A binder for this site on the serine/threonine-protein kinase RsbW faces mixed chemistry: strand backbone that can form hydrogen bonds, hydrophobic side chains, and loops carrying charges of both signs. Here a nanobody is varied against that surface. All structures and binding effects described are computed, and none has been measured in a laboratory.

Target sequence: MEGDRAVGKRQSRLTVASDLSLMIQIQRWFEEFCLQQPRLSHWSDNRLYCLKLAIAEGFSNAVRHAHRHRPPDTPIEIQLSLECDRLEIRIWDFGQPFNPEQIPEPEPGTLRLGGYGWFLLRRLCDRVTYRRNADGRNCLLLEHAIETPSDSLSSN

Starting nanobody: EVQLVESGGGLVQPGRSLTLSCAASGFTVSSNNFGWYRQAPGKQRELVAAILGSSPNYADSVKGRFTISRDNAKNSIYLQMNSLRPEDTALYYCARLPTVSSGSGNEVWGQGTQVTVSS

Folding the sequences together gives this model.
Amino acid sequence: MEGDRAVGKRQSRLTVASDLSLMIQIQRWFEEFCLQQPRLSHWSDNRLYCLKLAIAEGFSNAVRHAHRHRPPDTPIEIQLSLECDRLEIRIWDFGQPFNPEQIPEPEPGTLRLGGYGWFLLRRLCDRVTYRRNADGRNCLLLEHAIETPSDSLSSN
Amino acid sequence: EVQLVESGGGLVQPGRSLTLSCAASGFTVSSNNFGWYRQAPGKQRELVAAILGSSPNYADSVKGRFTISRDNAKNSIYLQMNSLRPEDTALYYCARLPTVSSGSGNEVWGQGTQVTVSS
Repeated sequence: MEGDRAVGKRQSRLTVASDLSLMIQIQRWFEEFCLQQPRLSHWSDNRLYCLKLAIAEGFSNAVRHAHRHRPPDTPIEIQLSLECDRLEIRIWDFGQPFNPEQIPEPEPGTLRLGGYGWFLLRRLCDRVTYRRNADGRNCLLLEHAIETPSDSLSSN
Repeated sequence: EVQLVESGGGLVQPGRSLTLSCAASGFTVSSNNFGWYRQAPGKQRELVAAILGSSPNYADSVKGRFTISRDNAKNSIYLQMNSLRPEDTALYYCARLPTVSSGSGNEVWGQGTQVTVSS
């Protein structure tokens, strides 16, 4: 499981084709990573479910929007990093430069009438950013605190 | 033991070419995905090129100048770098890229090979 050059248990990386059929396997990979972390053992099933939904939405955006004019073998890289105070999820795509803050809200009748992909992510995660990297890829960064400010979670 | 070993780096003048090699041992390249990454001093590591199956992909800064390829007979991955520029100066790493399919191995990184482009 851990080799001399393996990233420690606090980090994991996956590279997949631009293929929505891989969604369930990506969510299982994410869930297994989280379950292996003692520092996340206090997370409720609902907290984990919300983050599984966030990673699914981020992956779907990369496939359906960023890569809509790219070949199906175009890679999407997903990185998980458990930092000192937060979980970081990075989803790298090969889409064109894009600023999500400049996109108008969807009109009624779109596939996401009850929420925009960007707005949904911001409800599910403490911080969401999407930036063009120096290597010419875009990176969606999702951040969520390990500790929730809650006396009931802290007392348990 | 599973290893990747890079070679072929060096000092070259701008406009020249280099070929980097990445030799795999302990597994076959034909059933795995790979990327070349680079890291300049004080900068974050960045993707240069990736090959999934038969499909190569490139960072914008190197598209048209660099070519990633797979040689199953030599169990190696290559990066052909043409029209080199000073901003290509970096430590270059080869990596095996794990995926969700059964039989995919873990992430593996080489030790890196230095490329320096200067007049």

Numbering runs sequentially along each chain, not by an antibody scheme. All substitutions are in the binder.

## Round 1: position 57

What does alanine in place of Asn57 do, given that this CDR2 asparagine rests against target Pro75 and Phe94?

The variant ranks far worse and is dropped. It cannot be placed reliably on the target, perhaps because a methyl group is too small to cover those two rings.

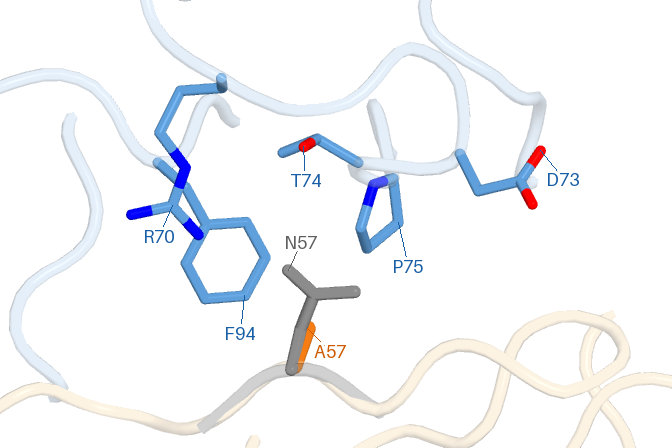
Alanine (orange) in place of Asn57 (gray), laid onto the earlier pose, with target residues including Pro75 and Phe94 in blue. Here and below, any dashes link polar atoms that lie close in one sampled model; only those that persist from model to model count as bonds in the text.

## Round 2: positions 53, 106 and 107

What follows from arginine in place of Gly53 in CDR2, with aspartate in place of both Asn106 and Glu107 in CDR3? Only Glu107 has a steady contact, a salt bridge to target Arg13.

The predicted effect is positive, and this becomes the best design so far. Asp107 keeps the bridge and also lies against target Arg13, which gains a hydrogen bond from binder Tyr37. Arg53 and Asp106 find no lasting partner. A closer fit around the target arginine may help, but the substitutions cannot be credited separately.

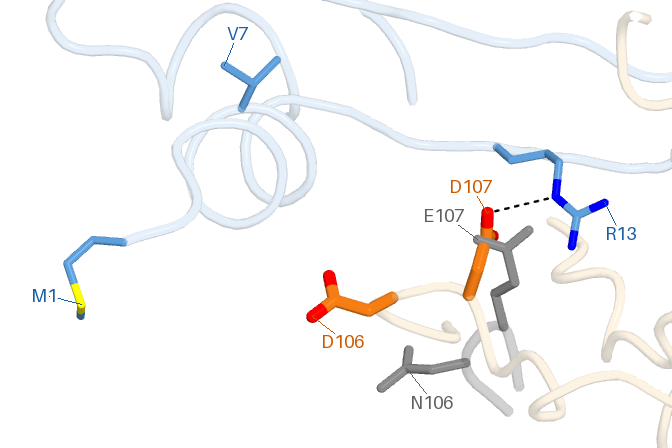
Aspartate in place of Glu107 and Asn106, with target Met1, Val7 and Arg13.

## Round 3: position 55

Ser55 in CDR2 sits against target Asp73 and hydrogen-bonds to it. How does lysine in place of Ser55 fare?

It is predicted to bind worse, so serine stays. Lysine only grazes the aspartate, and the binder shifts, losing hydrogen bonds to target Arg70 and Thr15 and bringing its own Arg45 near target Arg13. Despite the complementary charge, lysine is probably too long here.

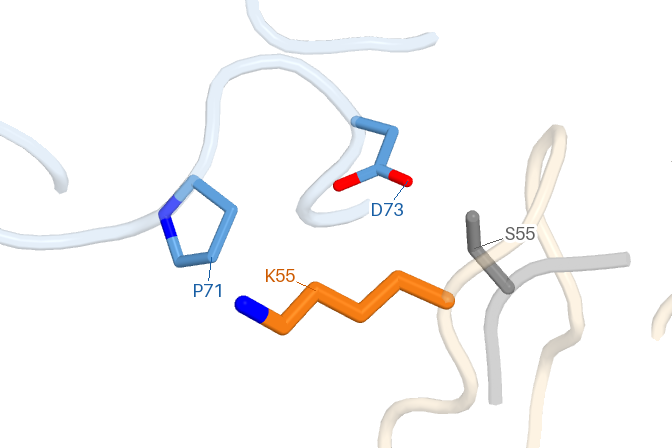
Lysine in place of Ser55, with target Pro71 and Asp73.

## Round 4: position 57

Binder Asn57 now hydrogen-bonds to target Arg70 and touches target Pro75. What happens with isoleucine in its place?

The ranking is about the same, and asparagine is retained. The modelled binder sits differently, with Ile57 against target Leu153, so the tie says little about how isoleucine suits the original spot.

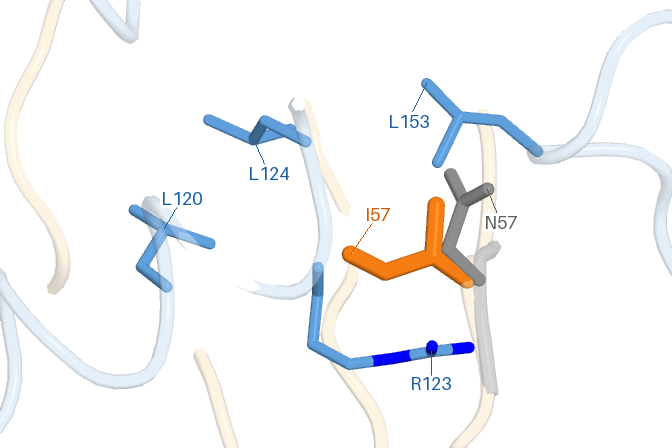
Isoleucine in place of Asn57, with the old binder laid onto the new pose near target Leu120, Arg123, Leu124 and Leu153.

## Round 5: positions 53, 57 and 98

What about glycine in place of Arg53, Asn57 and Pro98 together? Arg53 has no steady partner, Asn57 meets target Arg70 and Pro75, and Pro98 in CDR3 forms a backbone-to-backbone hydrogen bond with target Thr15.

The combination is predicted to be very damaging and is discarded. No dependable pose emerges. Lost side chains and floppier loops could both contribute.

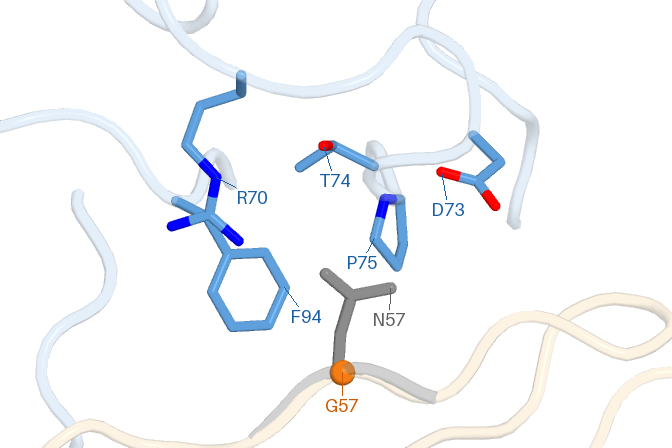
Glycine in place of Asn57, laid onto the earlier pose beside target Arg70, Pro75 and Phe94.

## Round 6: position 98

How does isoleucine in place of Pro98 affect a position whose backbone pairs with target Thr15?

This design ranks far worse, and proline remains. The backbone bond survives, so the contacts do not explain the drop.

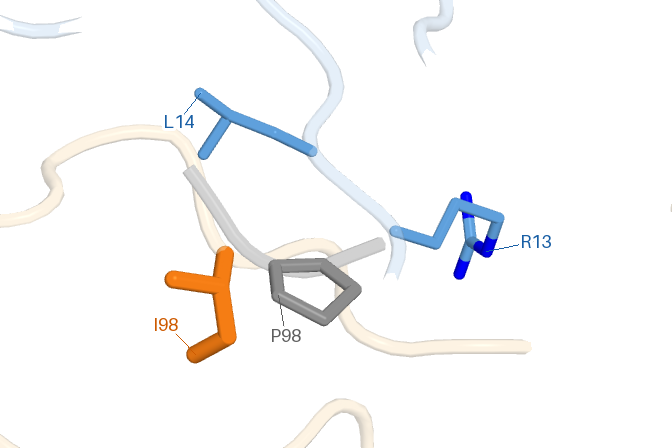
Isoleucine in place of Pro98, with target Arg13 and Leu14.

## Round 7: positions 55, 58 and 99

What comes of lysine in place of Ser55, valine in place of Tyr58 and leucine in place of Thr99? In CDR2, Ser55 bonds to target Asp73 and Tyr58 brushes target Phe94. In CDR3, Thr99 hydrogen-bonds to the backbone of target Thr15.

The predicted effect is strongly negative, and none is kept. The binder's placement becomes uncertain. Leucine lacks threonine's hydroxyl, and Lys55 already ranks worse alone, but each substitution's share is unknown.

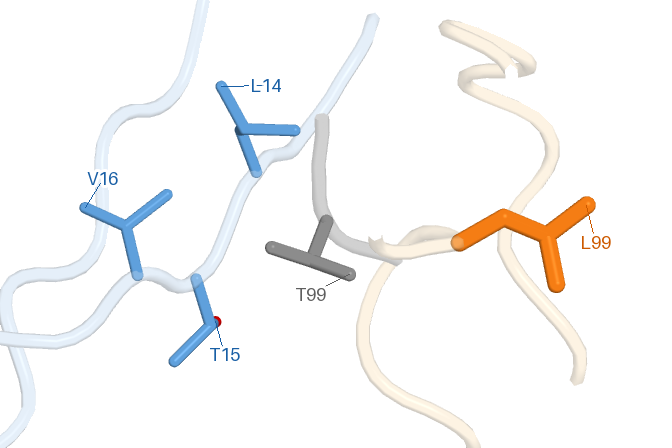
Leucine in place of Thr99, laid onto the earlier pose beside target Leu14, Thr15 and Val16.

## Round 8: position 97

Leu97 in CDR3 leans on target Thr15. Does its isomer, isoleucine, in its place make a difference?

The variant is predicted to bind far worse, so leucine stays. No trustworthy pose is found. Branching nearer the backbone may fit poorly against the target strand.

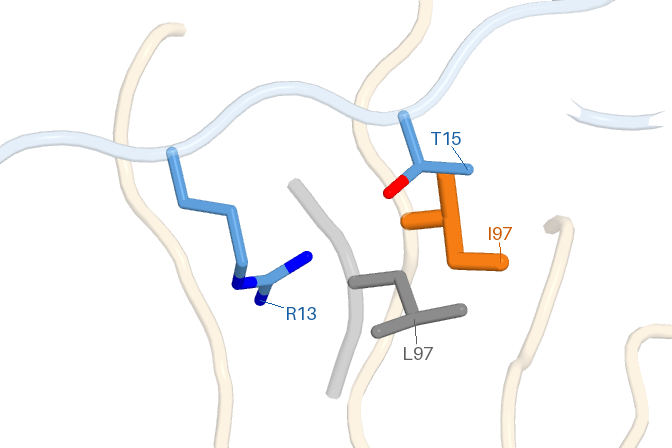
Isoleucine in place of Leu97, with target Arg13 and Thr15.

## Round 9: position 55

What does threonine in place of Ser55 do at the hydrogen-bonded contact with target Asp73?

It is predicted to be tolerated, ranking about level, and is not carried forward. Threonine makes the same contacts, probably because it too offers a hydroxyl on a short side chain.

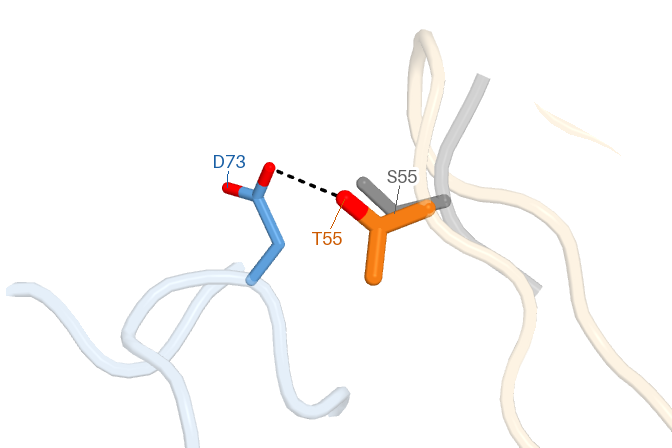
Threonine in place of Ser55, with target Asp73.

## Round 10: position 59

Ala59 in CDR2 lies against target Asp135. What is the effect of glutamine in its place?

It ranks far worse, and alanine is kept. Glutamine still touches the aspartate, but the binder moves. Its Arg53 gains a salt bridge to target Asp73, while its Asn57 and Thr99 lose their hydrogen bonds. The extra bulk may push the interface out of alignment.

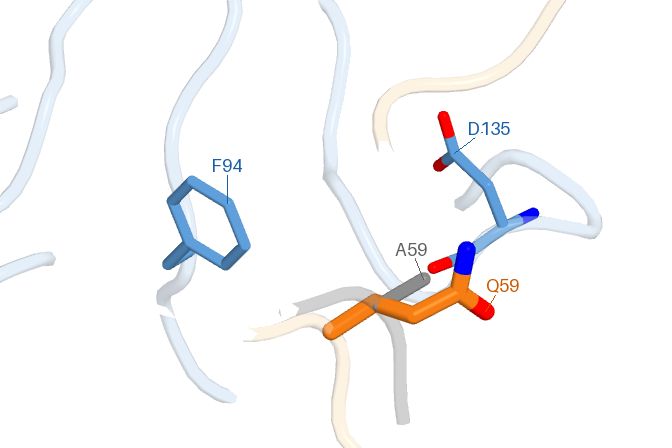
Glutamine in place of Ala59, with target Phe94 and Asp135.

## Round 11: position 98

Binder Pro98 meets target Thr15 through the backbone. What changes with lysine in place of Pro98?

Lysine is predicted to be advantageous and joins the best design so far. It preserves the backbone bond and adds contact with target Leu14, plausibly through its flexible hydrocarbon stem. Elsewhere, binder Ser54 gains a backbone hydrogen bond to target Asp73, while binder Tyr37 loses its bonds to target Arg13 and Glu77.

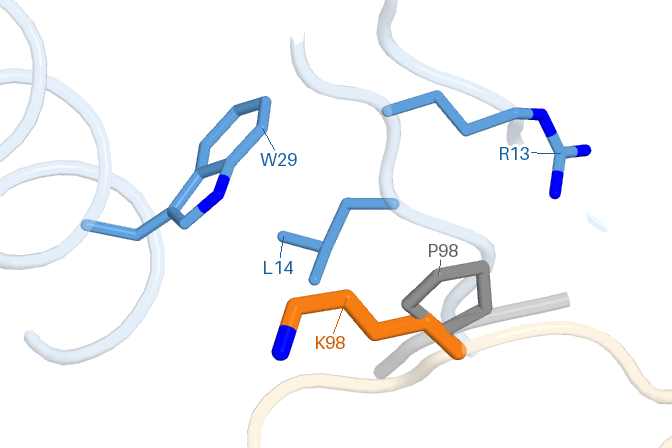
Lysine in place of Pro98, with target Arg13, Leu14 and Trp29.

## Round 12: position 57

How does tryptophan in place of Asn57 fare? The asparagine currently bonds to target Arg70 and touches the target's Thr74, Pro75 and Phe94.

The design is predicted to bind better and becomes the best so far. Trp57 gives up the hydrogen bond but spreads across target Asp73, Thr74, Pro75 and Phe94, and binder Gln44 gains a hydrogen bond to target Asn133. The broad ring probably covers this patch more fully than smaller side chains can.

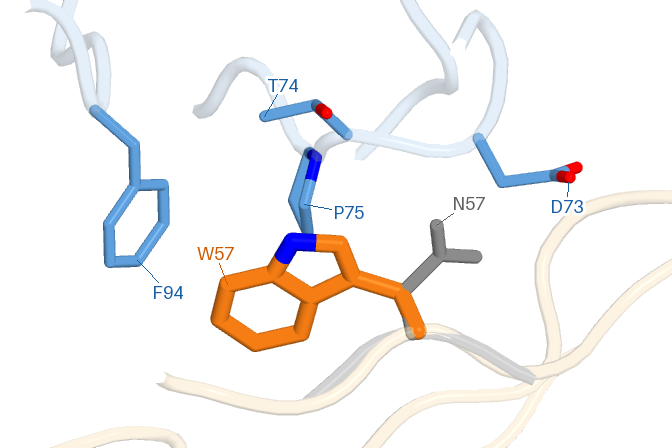
Tryptophan in place of Asn57, with the old binder laid onto the new pose beside target Asp73, Thr74, Pro75 and Phe94.

## Round 13: positions 54, 55 and 97

What results from methionine in place of Ser54, asparagine in place of Ser55 and isoleucine in place of Leu97? Both CDR2 serines now only skim target Asp73, while Leu97 rests on target Thr15.

The set ranks far worse and is dropped. Met54 and Asn55 make backbone hydrogen bonds to target Asp73. Ile97 still touches target Thr15, but binder Lys98 loses its backbone pairing there. Round 8 makes isoleucine a suspect, though it is not isolated here.

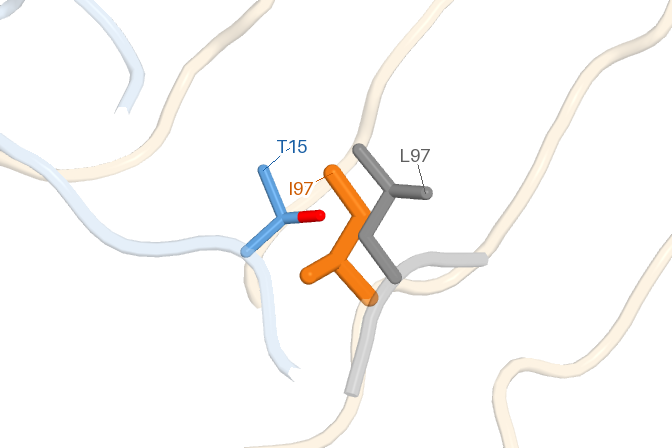
Isoleucine in place of Leu97, with target Thr15.

## Round 14: position 53

By now binder Arg53 touches target Ala17 and forms a salt bridge with target Asp19. What does lysine in its place do?

The predicted effect is about neutral, and arginine stays. Lysine reproduces both contacts, suggesting that either long, positive side chain serves.

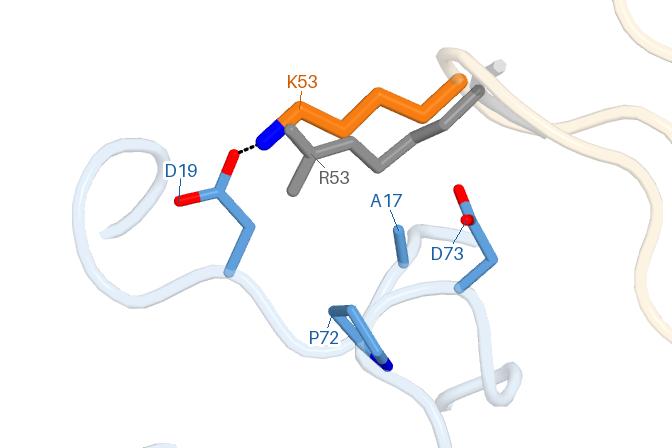
Lysine in place of Arg53, with target Ala17, Asp19, Pro72 and Asp73.

## Round 15: position 98

Binder Lys98 lies along target Leu14 and pairs with the backbone of target Thr15. How does histidine in its place compare?

Histidine is predicted to be highly damaging, so lysine remains. His98 still touches target Leu14, but hydrogen-bonds to the backbone of target Arg13 instead of Thr15, and binder Val100 loses contact with target Leu22. The ring may pull CDR3 out of position.

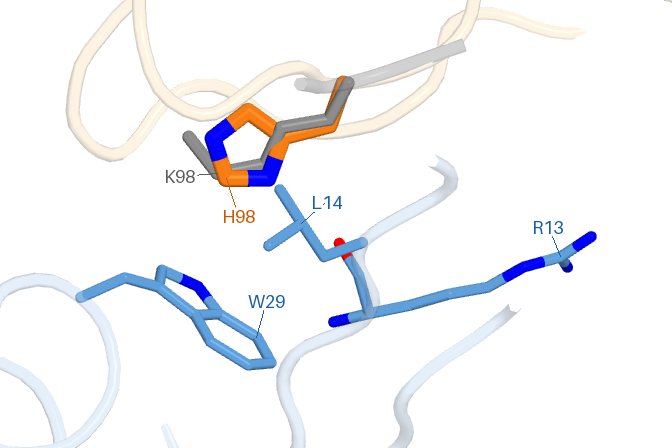
Histidine in place of Lys98, with target Arg13, Leu14 and Trp29.

## The resulting design

The best design overall comes from round 12 and ranks far better than the start, with a confidently predicted interface. It carries Arg53, Trp57, Lys98, Asp106 and Asp107.

Final sequence: EVQLVESGGGLVQPGRSLTLSCAASGFTVSSNNFGWYRQAPGKQRELVAAILRSSPWYADSVKGRFTISRDNAKNSIYLQMNSLRPEDTALYYCARLKTVSSGSGDDVWGQGTQVTVSS

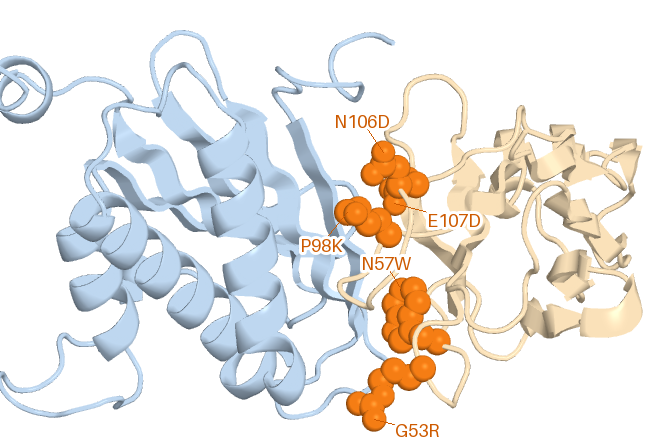
The final complex, with the target pale blue, the binder pale orange and side chains that differ from the start as orange spheres.

## What this target wants

The predictions favor a CDR3 that pairs with the backbone of target Thr15, with leucine at binder position 97 and lysine at 98. Binder Val100, never varied, covers target Leu14, Leu22, Gln25 and Ile26. Aspartates at binder positions 106 and 107 meet target Lys9 and Arg13, though neither is tested alone.

In CDR2, they favor tryptophan at 57 over target Pro75 and Phe94, and accept arginine or lysine at 53 facing target Asp19 and serine or threonine at 55 beside target Asp73. Position 59 appears to need a small side chain.

They argue against lysine at binder position 55, alanine at 57, glutamine at 59, isoleucine at 97, and isoleucine or histidine at 98.